A nanobody against a DUF2203 family protein

The target is a DUF2203 family protein from Chloroflexota, possibly a single domain of it. The site spans helices and neighbouring strands and loops, and mixes hydrophobic side chains with charged ones.

The target sequence is MERRQFTLDEANALVPWLEETFQRLANMRREQTDAQSRLDELLEHRGSNGSSSSNETMQQAQGNVDRLARLMEEGFQDILAEGIIVRDVATGLVDFPSQREGREVFLCWIRGEEPIDFWHETNRGFAHRQPL

The starting nanobody is QVQLVESGGGLVQAGGTLKLSCAASGSISGILIMAWYRQAPGKQRELVASITFFLLTNYADSVKGRFTISKDNAENTLYLRMNSLKPEDTAVYYCKAQKDGYPDEYDYWGQGTQVTVSS

Predicted structure:
């Protein structure tokens, strides 16, 4: 078996943690967007050539964007490390590989749902999910 | 299915600047990594730069400090700003998108855009 197979109970046990993780990712993405906007403003208002104070402020803004990128990647990798497939980071859509009637399917969860109530075939997606 | 369309290539003198764009469309939900590759005549395709959904970047040593990869997540457009261009940068530049998924959702490639740097 190439990847972890989840029971419904195992997947449900991870839902609170997924909710927390996606909330942290969403918060950091918002913070990163703000940091990127600050950097863009500083680059647009570069009037004098390379004053030391202006360069240091731009370096700090860039540093914030980079730091948040690393933190978000770490959180994302924690999800992947459990064997969970992330279909859409922005919406918090994931699939859990599982077994149903002797074949592999995906238990389907999107942020805001509790408990996991849906599944779909491995060659289908969210729009074709079926009740458990 | 993801469709990738590159633009911005052309002829430029050494020391010059170009900005490449790659517009992504179709089933773009879940793209986790985008990248620029290049292939010079008679050479293997090589990674130039990559960027994750979270804007974490990586660069080939040969372009580090000269090229900048960036991504507009709202417009699903990948950019490569190329400064201090050298004749050795002459190649067809390809955009690549990767999804995390099963075997049928691997890599997607654009058709490429030619960059020619004259000495």
């Amino acid at each position: 078996m190439e990847r972890r197979q989840f029971t419904l109970d195992e997947a449900n046990a991870l839902v609170p943690w997924l909710e927390e993780t996606f909330q942290r990712l969403a918060n950091m993405r918002r913070e990163q967007t703000d940091a990127q906007s600050r950097l863009d403003e500083l680059l647009e208002h570069r009037g004098s050539n390379g004053s030391s104070s202006s360069n240091e402020t731009m370096q700090q803004a860039q540093g914030n964007v980079d730091r948040l990128a690393r933190l978000m990647e770490e959180g994302f990798q924690d999800i992947l490390a459990e064997g969970i497939i992330v279909r859409d980071v922005a919406t918090g859509l994931v699939d859990f590989p599982s077994q149903r009637e002797g074949r592999e399917v995906f238990l389907c969860w999107i942020r805001g749902e509790e408990p996991i109530d849906f599944w779909h075939e491995t060659n289908r997606g969210f729009a074709h999910r079926q009740p458990l | 299915q993801v469709q990738l369309v590159e633009s911005g290539g052309g002829l430029v003198q050494a020391g010059g600047t170009l900005k490449l764009s790659c517009a992504a469309s179709g089933s773009i939900s879940g793209i986790l990594i985008m990248a620029w590759y290049r292939q010079a005549p008679g050479k293997q395709r090589e990674l130039v730069a990559s960027i994750t959904f979270f804007l974490l970047t990586n660069y080939a040593d040969s372009v580090k400090g000269r090229f900048t990869i960036s991504k507009d997540n709202a417009e699903n457009t990948l950019y490569l700003r190329m400064n201090s261009l050298k004749p050795e940068d002459t190649a067809v530049y390809y955009c690549k998108a990767q999804k995390d998924g099963y075997p049928d959702e691997y890599d997607y490639w654009g058709q490429g855009t030619q960059v020619t740097v004259s000495s």

Numbering runs sequentially along each chain, without an antibody scheme. Every structure here is computed, as is every verdict on binding, and nothing has been measured.

At the start, the nanobody's CDR2 makes most of the contacts. Its Phe54 lies among target Leu25, Arg29, Met72, Glu73, Phe76 and Val89, flanked by binder Phe53, Leu55 and Leu56. In CDR1, Ser29 hydrogen-bonds to target Asp88, and in CDR3, Glu105 pairs with target Arg87. Each round mutates the incumbent, the best design so far.

The first round is Leu32Tyr in CDR1, and predicted affinity improves. The leucine rests against target Phe76. Tyrosine keeps that contact and adds a hydrogen bond to target Glu73, while binder Phe53 picks up target Ala90. A ring with a polar tip seems well suited to a spot where an aromatic residue adjoins a carboxylate. This becomes the incumbent.

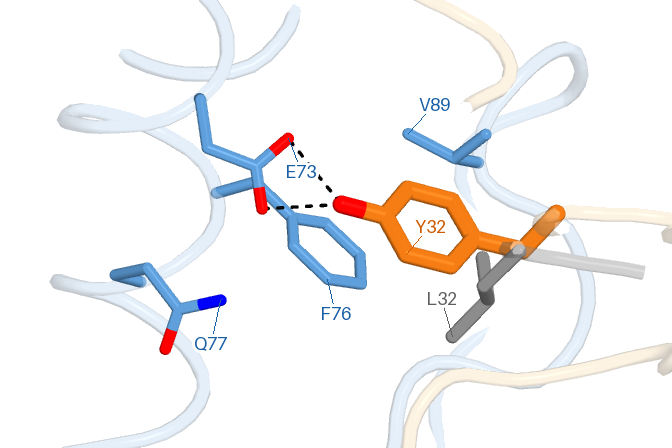
Leu32Tyr beside target Glu73, Phe76 and Val89, with the old side chain gray, the new one orange and target residues blue. Only one of the repeated predictions is pictured each time, with dashes for its possible hydrogen bonds; some don't hold up in repeat predictions, and the text doesn't count them.

Next come Thr52Pro and Phe53Leu in CDR2 with Asp100Ser and Tyr102Gly in CDR3, and I read this as a large loss in predicted affinity. In the incumbent, Thr52 grazes target Glu73, Phe53 lies against Arg29, Val89 and Ala90, Asp100 forms a salt bridge with Arg87, and Tyr102 contacts Leu80 and Ile85. The variant cannot be placed reliably. Removing two rings and a charge while constraining the backbone could all matter, and none of the four is kept.

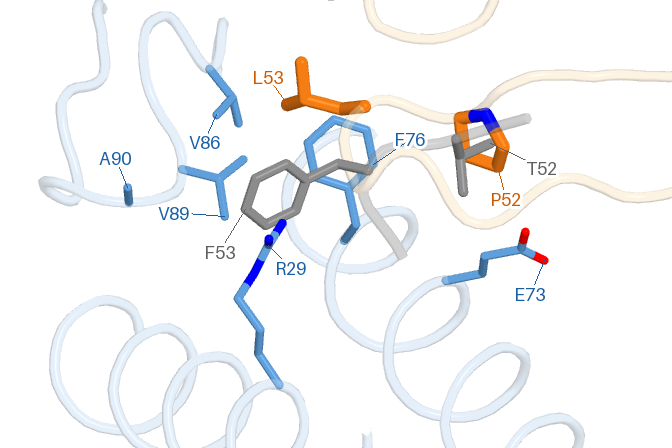
Phe53Leu and Thr52Pro, with target Arg29, Glu73, Val89 and Ala90.

For Phe54Gln, the calculation suggests much poorer binding. The phenylalanine nestles among target Leu25, Met72, Glu73, Phe76 and Val89, with a backbone hydrogen bond to Gln32. With glutamine, no convincing complex emerges. A flexible amide is presumably a poor filler for this mostly hydrophobic pocket, and the incumbent stands.

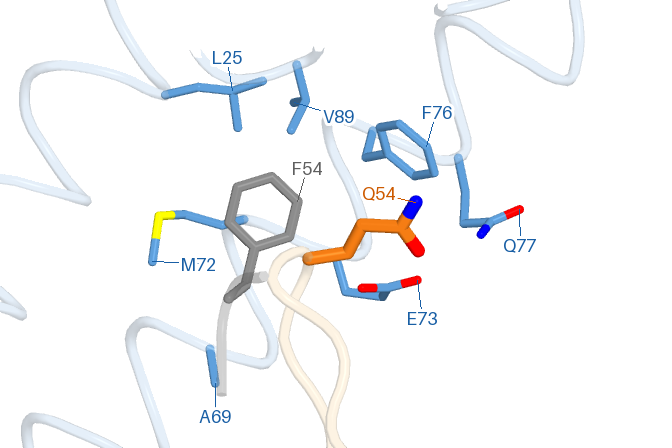
Phe54Gln laid onto the earlier design's pose, among target Leu25, Met72, Glu73, Phe76 and Val89.

After Phe53Tyr, predicted affinity is essentially unchanged. Either ring lies against target Arg29, Val89 and Ala90, and the tyrosine variant adds a backbone hydrogen bond to Arg29. The hydroxyl appears tolerated without earning anything, so the incumbent keeps Phe53.

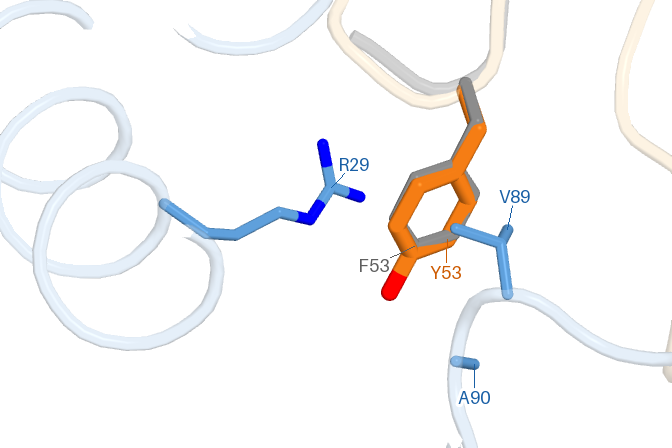
Phe53Tyr against target Arg29, Val89 and Ala90.

My read on Thr52Asn is that it probably makes no real difference to predicted affinity. Asparagine turns a glancing contact with target Glu73 into a hydrogen bond, and binder Asp100 settles against target Arg87. However, binder Ser29 loses its bond to target Asp88, and Phe54 slips off target Leu25. Gains and losses may cancel, and Thr52 stays.

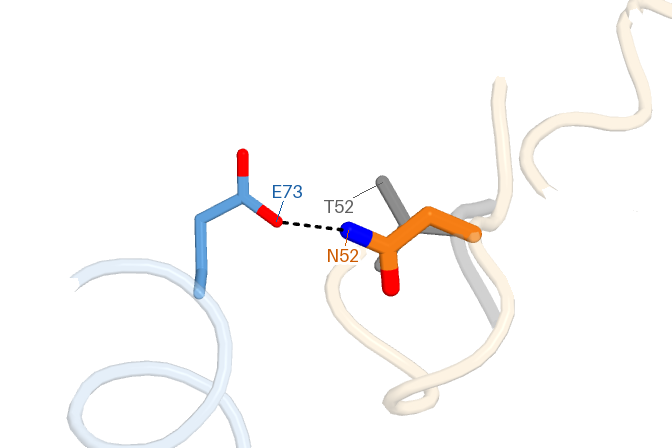
Thr52Asn next to target Glu73.

Modelling Phe54Met points to far weaker binding. The ring's contacts around target Leu25, Met72 and Phe76 give way to a complex with no trustworthy orientation. Since methionine is hydrophobic and fails as glutamine does, I infer that the pocket needs the breadth and rigidity of a ring. Phe54 is retained.

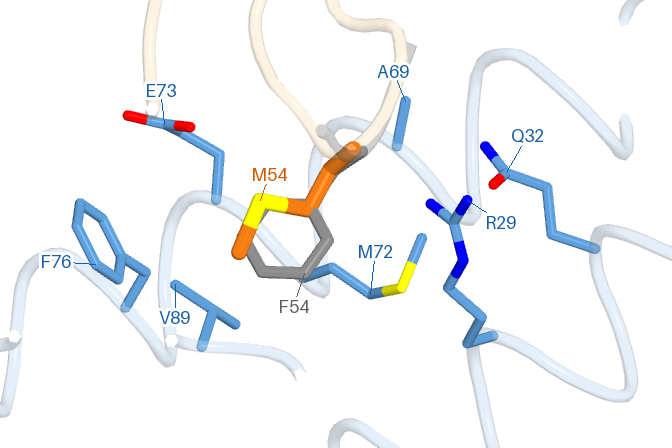
Phe54Met, with target Met72, Glu73, Phe76 and Val89.

With Ser29Tyr, Phe53Trp, Asp100Met and Gly101Trp together, predicted affinity falls. Trp53 keeps the old ring's contacts and adds a backbone hydrogen bond to target Arg29. But Tyr29 only brushes target Asp88, where serine bonded, and Trp101 merely swaps a faint touch on target Phe76 for one on Ile85. Met100 finds no stable partner, both salt bridges to target Arg87 vanish, and Phe54 leaves target Leu25. The added bulk seems to buy little, though no single mutation can be blamed, and the set is dropped.

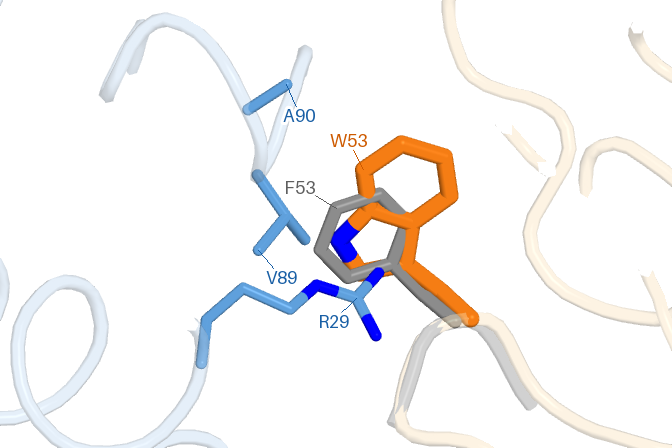
Phe53Trp beside target Arg29, Val89 and Ala90.

For Leu55Phe, Leu56Phe, Gly101Asp and Tyr102Ser, I read a steep loss in predicted affinity. Position 55 moves from target Gln32 to Arg29, and position 56 adds Arg70 to its contacts with Ala69 and Glu73. In CDR3, Asp101 just skims target Leu80, and Ser102 gives up the tyrosine's hold on Leu80 and Ile85. Losing that ring may contribute, but the contacts do not clearly explain so large a drop. The incumbent is unchanged.

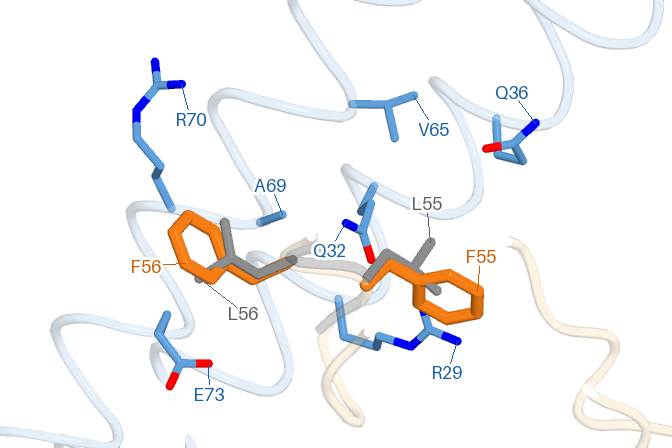
Leu56Phe and Leu55Phe, with target Arg29, Gln32, Ala69, Arg70 and Glu73.

The calculation on Gly30Asn, Phe53Tyr, Phe54Tyr and Asp100Leu suggests better binding. Asn30, like the glycine, only grazes target Arg87 and Asp88. Tyr53 gains the backbone bond to target Arg29 and lets go of Ala90. Tyr54 holds target Leu25, Met72, Phe76 and the backbone bond to Gln32, but releases Glu73 and Val89, and binder Tyr32 now reaches Val89. Leu100 trades the Arg87 salt bridge for packing on target Phe76, and Glu105 loses its bridge too. Better hydrophobic cover around Phe76 may outweigh those ion pairs, though this round cannot apportion credit. All four enter the incumbent.

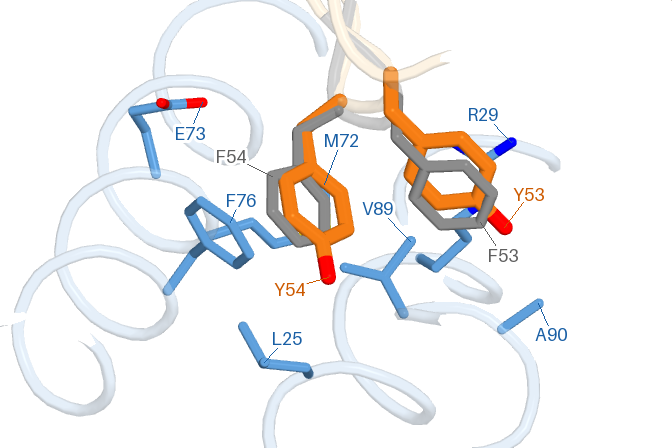
Phe54Tyr and Phe53Tyr, with target Leu25, Arg29, Met72, Phe76 and Val89.

Predicted affinity after Thr52Lys, Tyr54Trp, Leu56Asn and Tyr102Ile is reduced. Lys52 converts the hydrogen bond that Thr52 now makes with target Glu73 into a salt bridge. Trp54 spreads onto target Ala69, Glu73 and Val89, and also hydrogen-bonds to Glu73. Meanwhile Asn56 keeps only Ala69 of the leucine's target partners, losing Arg70 and Glu73, Ile102 exchanges packing on target Gly125 for a faint touch on Arg87, and Tyr32 loses target Val89. The lost packing may outweigh the gains, but tryptophan cannot be judged separately. None is carried forward.

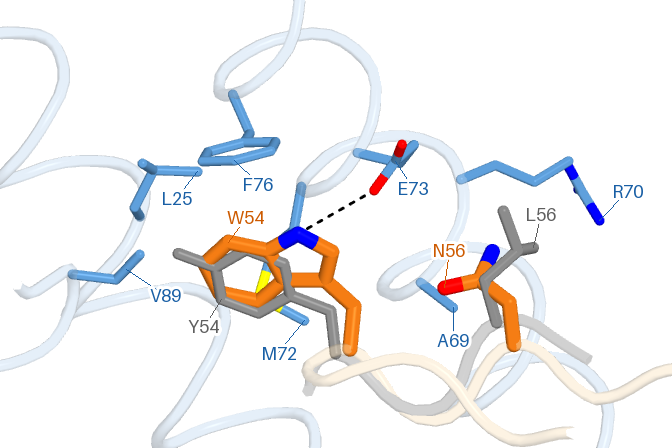
Tyr54Trp and Leu56Asn, with target Leu25, Ala69, Arg70, Met72, Glu73 and Phe76.

I read Tyr32Phe as a probable loss in predicted affinity. The ring still meets target Phe76 and Val89, but its packing and hydrogen bond with Glu73 disappear, as does binder Thr52's bond to that glutamate. Only the hydroxyl has been removed, so it appears to organise this polar corner. Tyr32 stays.

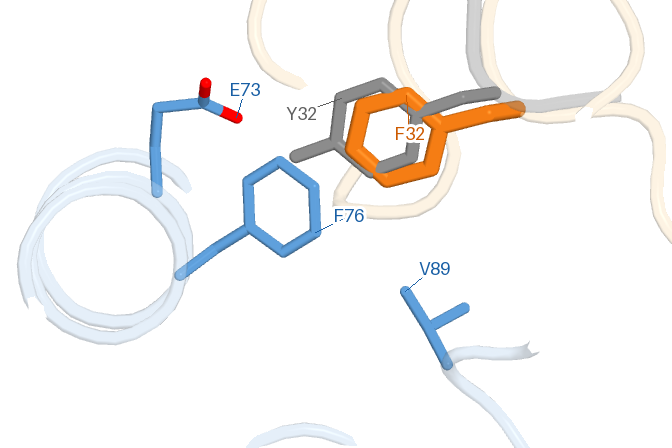
Tyr32Phe near target Glu73, Phe76 and Val89.

Modelling Tyr32Thr suggests poorer binding. Threonine loses target Glu73 and Phe76 and scarcely reaches Val89, although binder Asn30 gains a hydrogen bond to target Asp88. A hydroxyl on so short a side chain presumably cannot span the gap, and the incumbent holds.

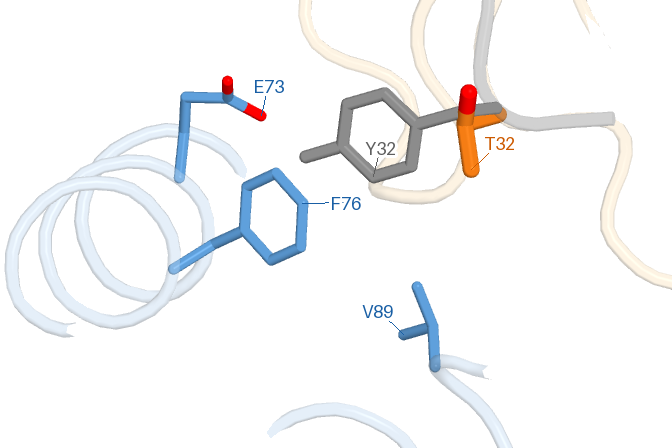
Tyr32Thr, with target Glu73, Phe76 and Val89.

After Tyr32Lys, predicted affinity goes down. Lysine lies against target Phe76 but loses Val89 and, despite its charge, forms no salt bridge with Glu73. Of the residues tried here, only tyrosine both packs and bonds to the glutamate, which probably explains its advantage. It remains in place.

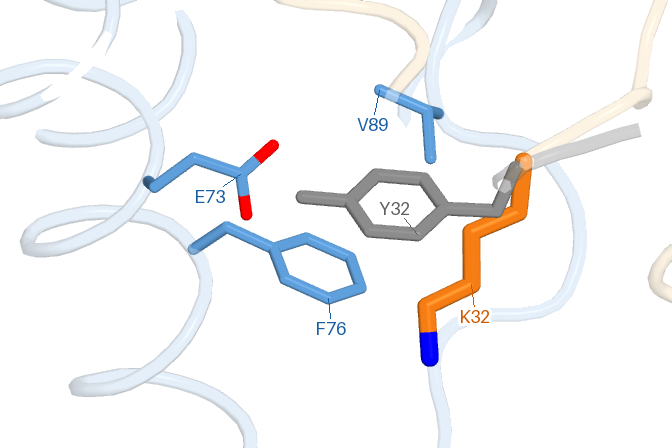
Tyr32Lys alongside target Glu73, Phe76 and Val89.

My read on Glu105Pro in CDR3 is a probable gain in predicted affinity. Neither the glutamate, by this stage, nor the proline makes a lasting target contact, but binder Asn30 gains a hydrogen bond to the backbone of target Arg87. The effect looks indirect, perhaps from stiffening CDR3 or shedding an unpartnered charge. Pro105 joins the incumbent.

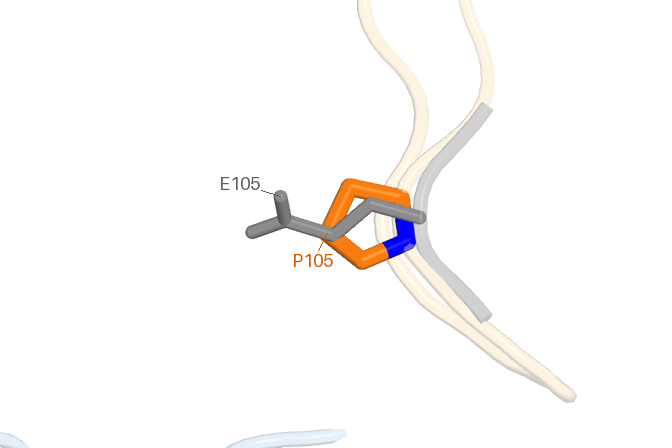
Glu105Pro, with no target residue close enough to be drawn.

For the reversion Tyr54Phe, the calculation suggests weaker binding. Phenylalanine keeps the pocket contacts and regains target Glu73 and Val89, while binder Leu100 picks up target Val86 and Arg87. Yet Asn30 loses its bond to the Arg87 backbone, and Tyr32 loses Val89. This isolates a preference for Tyr54, which is kept. Its hydroxyl has no evident partner, so it may act by seating the ring in a way that suits CDR1.

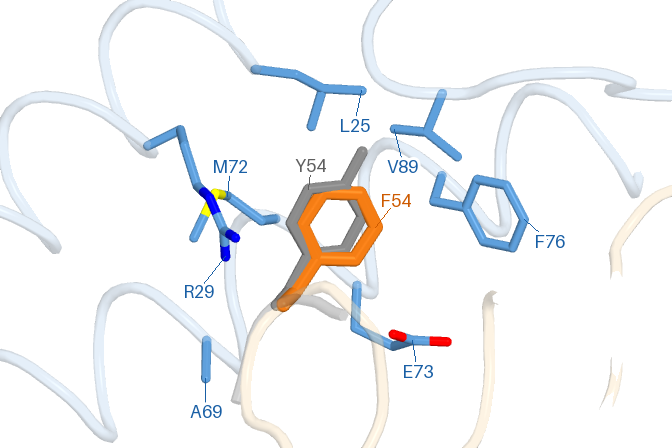
Tyr54Phe among target Leu25, Met72, Glu73, Phe76 and Val89.

The best design overall carries Gly30Asn, Leu32Tyr, Phe53Tyr, Phe54Tyr, Asp100Leu and Glu105Pro. It is predicted to bind far better than the start, with a confidently modelled interface.

Its sequence is QVQLVESGGGLVQAGGTLKLSCAASGSISNIYIMAWYRQAPGKQRELVASITYYLLTNYADSVKGRFTISKDNAENTLYLRMNSLKPEDTAVYYCKAQKLGYPDPYDYWGQGTQVTVSS

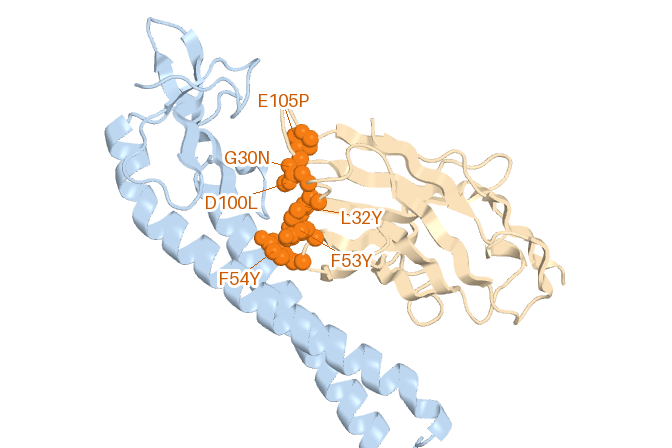
The final complex, with the target pale blue, the binder pale orange and side chains that differ from the start as orange spheres.

The predictions favor an interface built on two binder tyrosines. Position 54 needs an aromatic ring against target Leu25, Met72 and Phe76, with tyrosine preferred to phenylalanine. Position 32 needs both ring and hydroxyl, to cover target Phe76 and Val89 while bonding to Glu73. Around them, position 53 accepts phenylalanine or tyrosine against target Arg29 and Val89, and a small polar residue at 52 can bond to Glu73. Leucines at 55 and 56 cover target Gln32 and the Ala69, Arg70 and Glu73 patch, though neither is tested alone.

On the strand side, target Arg87 is held by hydrogen bonds involving backbone atoms, from binder Asn30, Gly101 and Pro103, and salt bridges to it appear dispensable. Binder Tyr102 lies against target Arg87, Asp95, His120 and Gly125 and bonds to Asp95, while proline is favored at 105. The predictions argue against flexible, nonaromatic side chains at 54 and against losing either the reach or the hydroxyl at 32. More tentatively, they discourage replacing Tyr102, since every set of mutations that does so fares worse.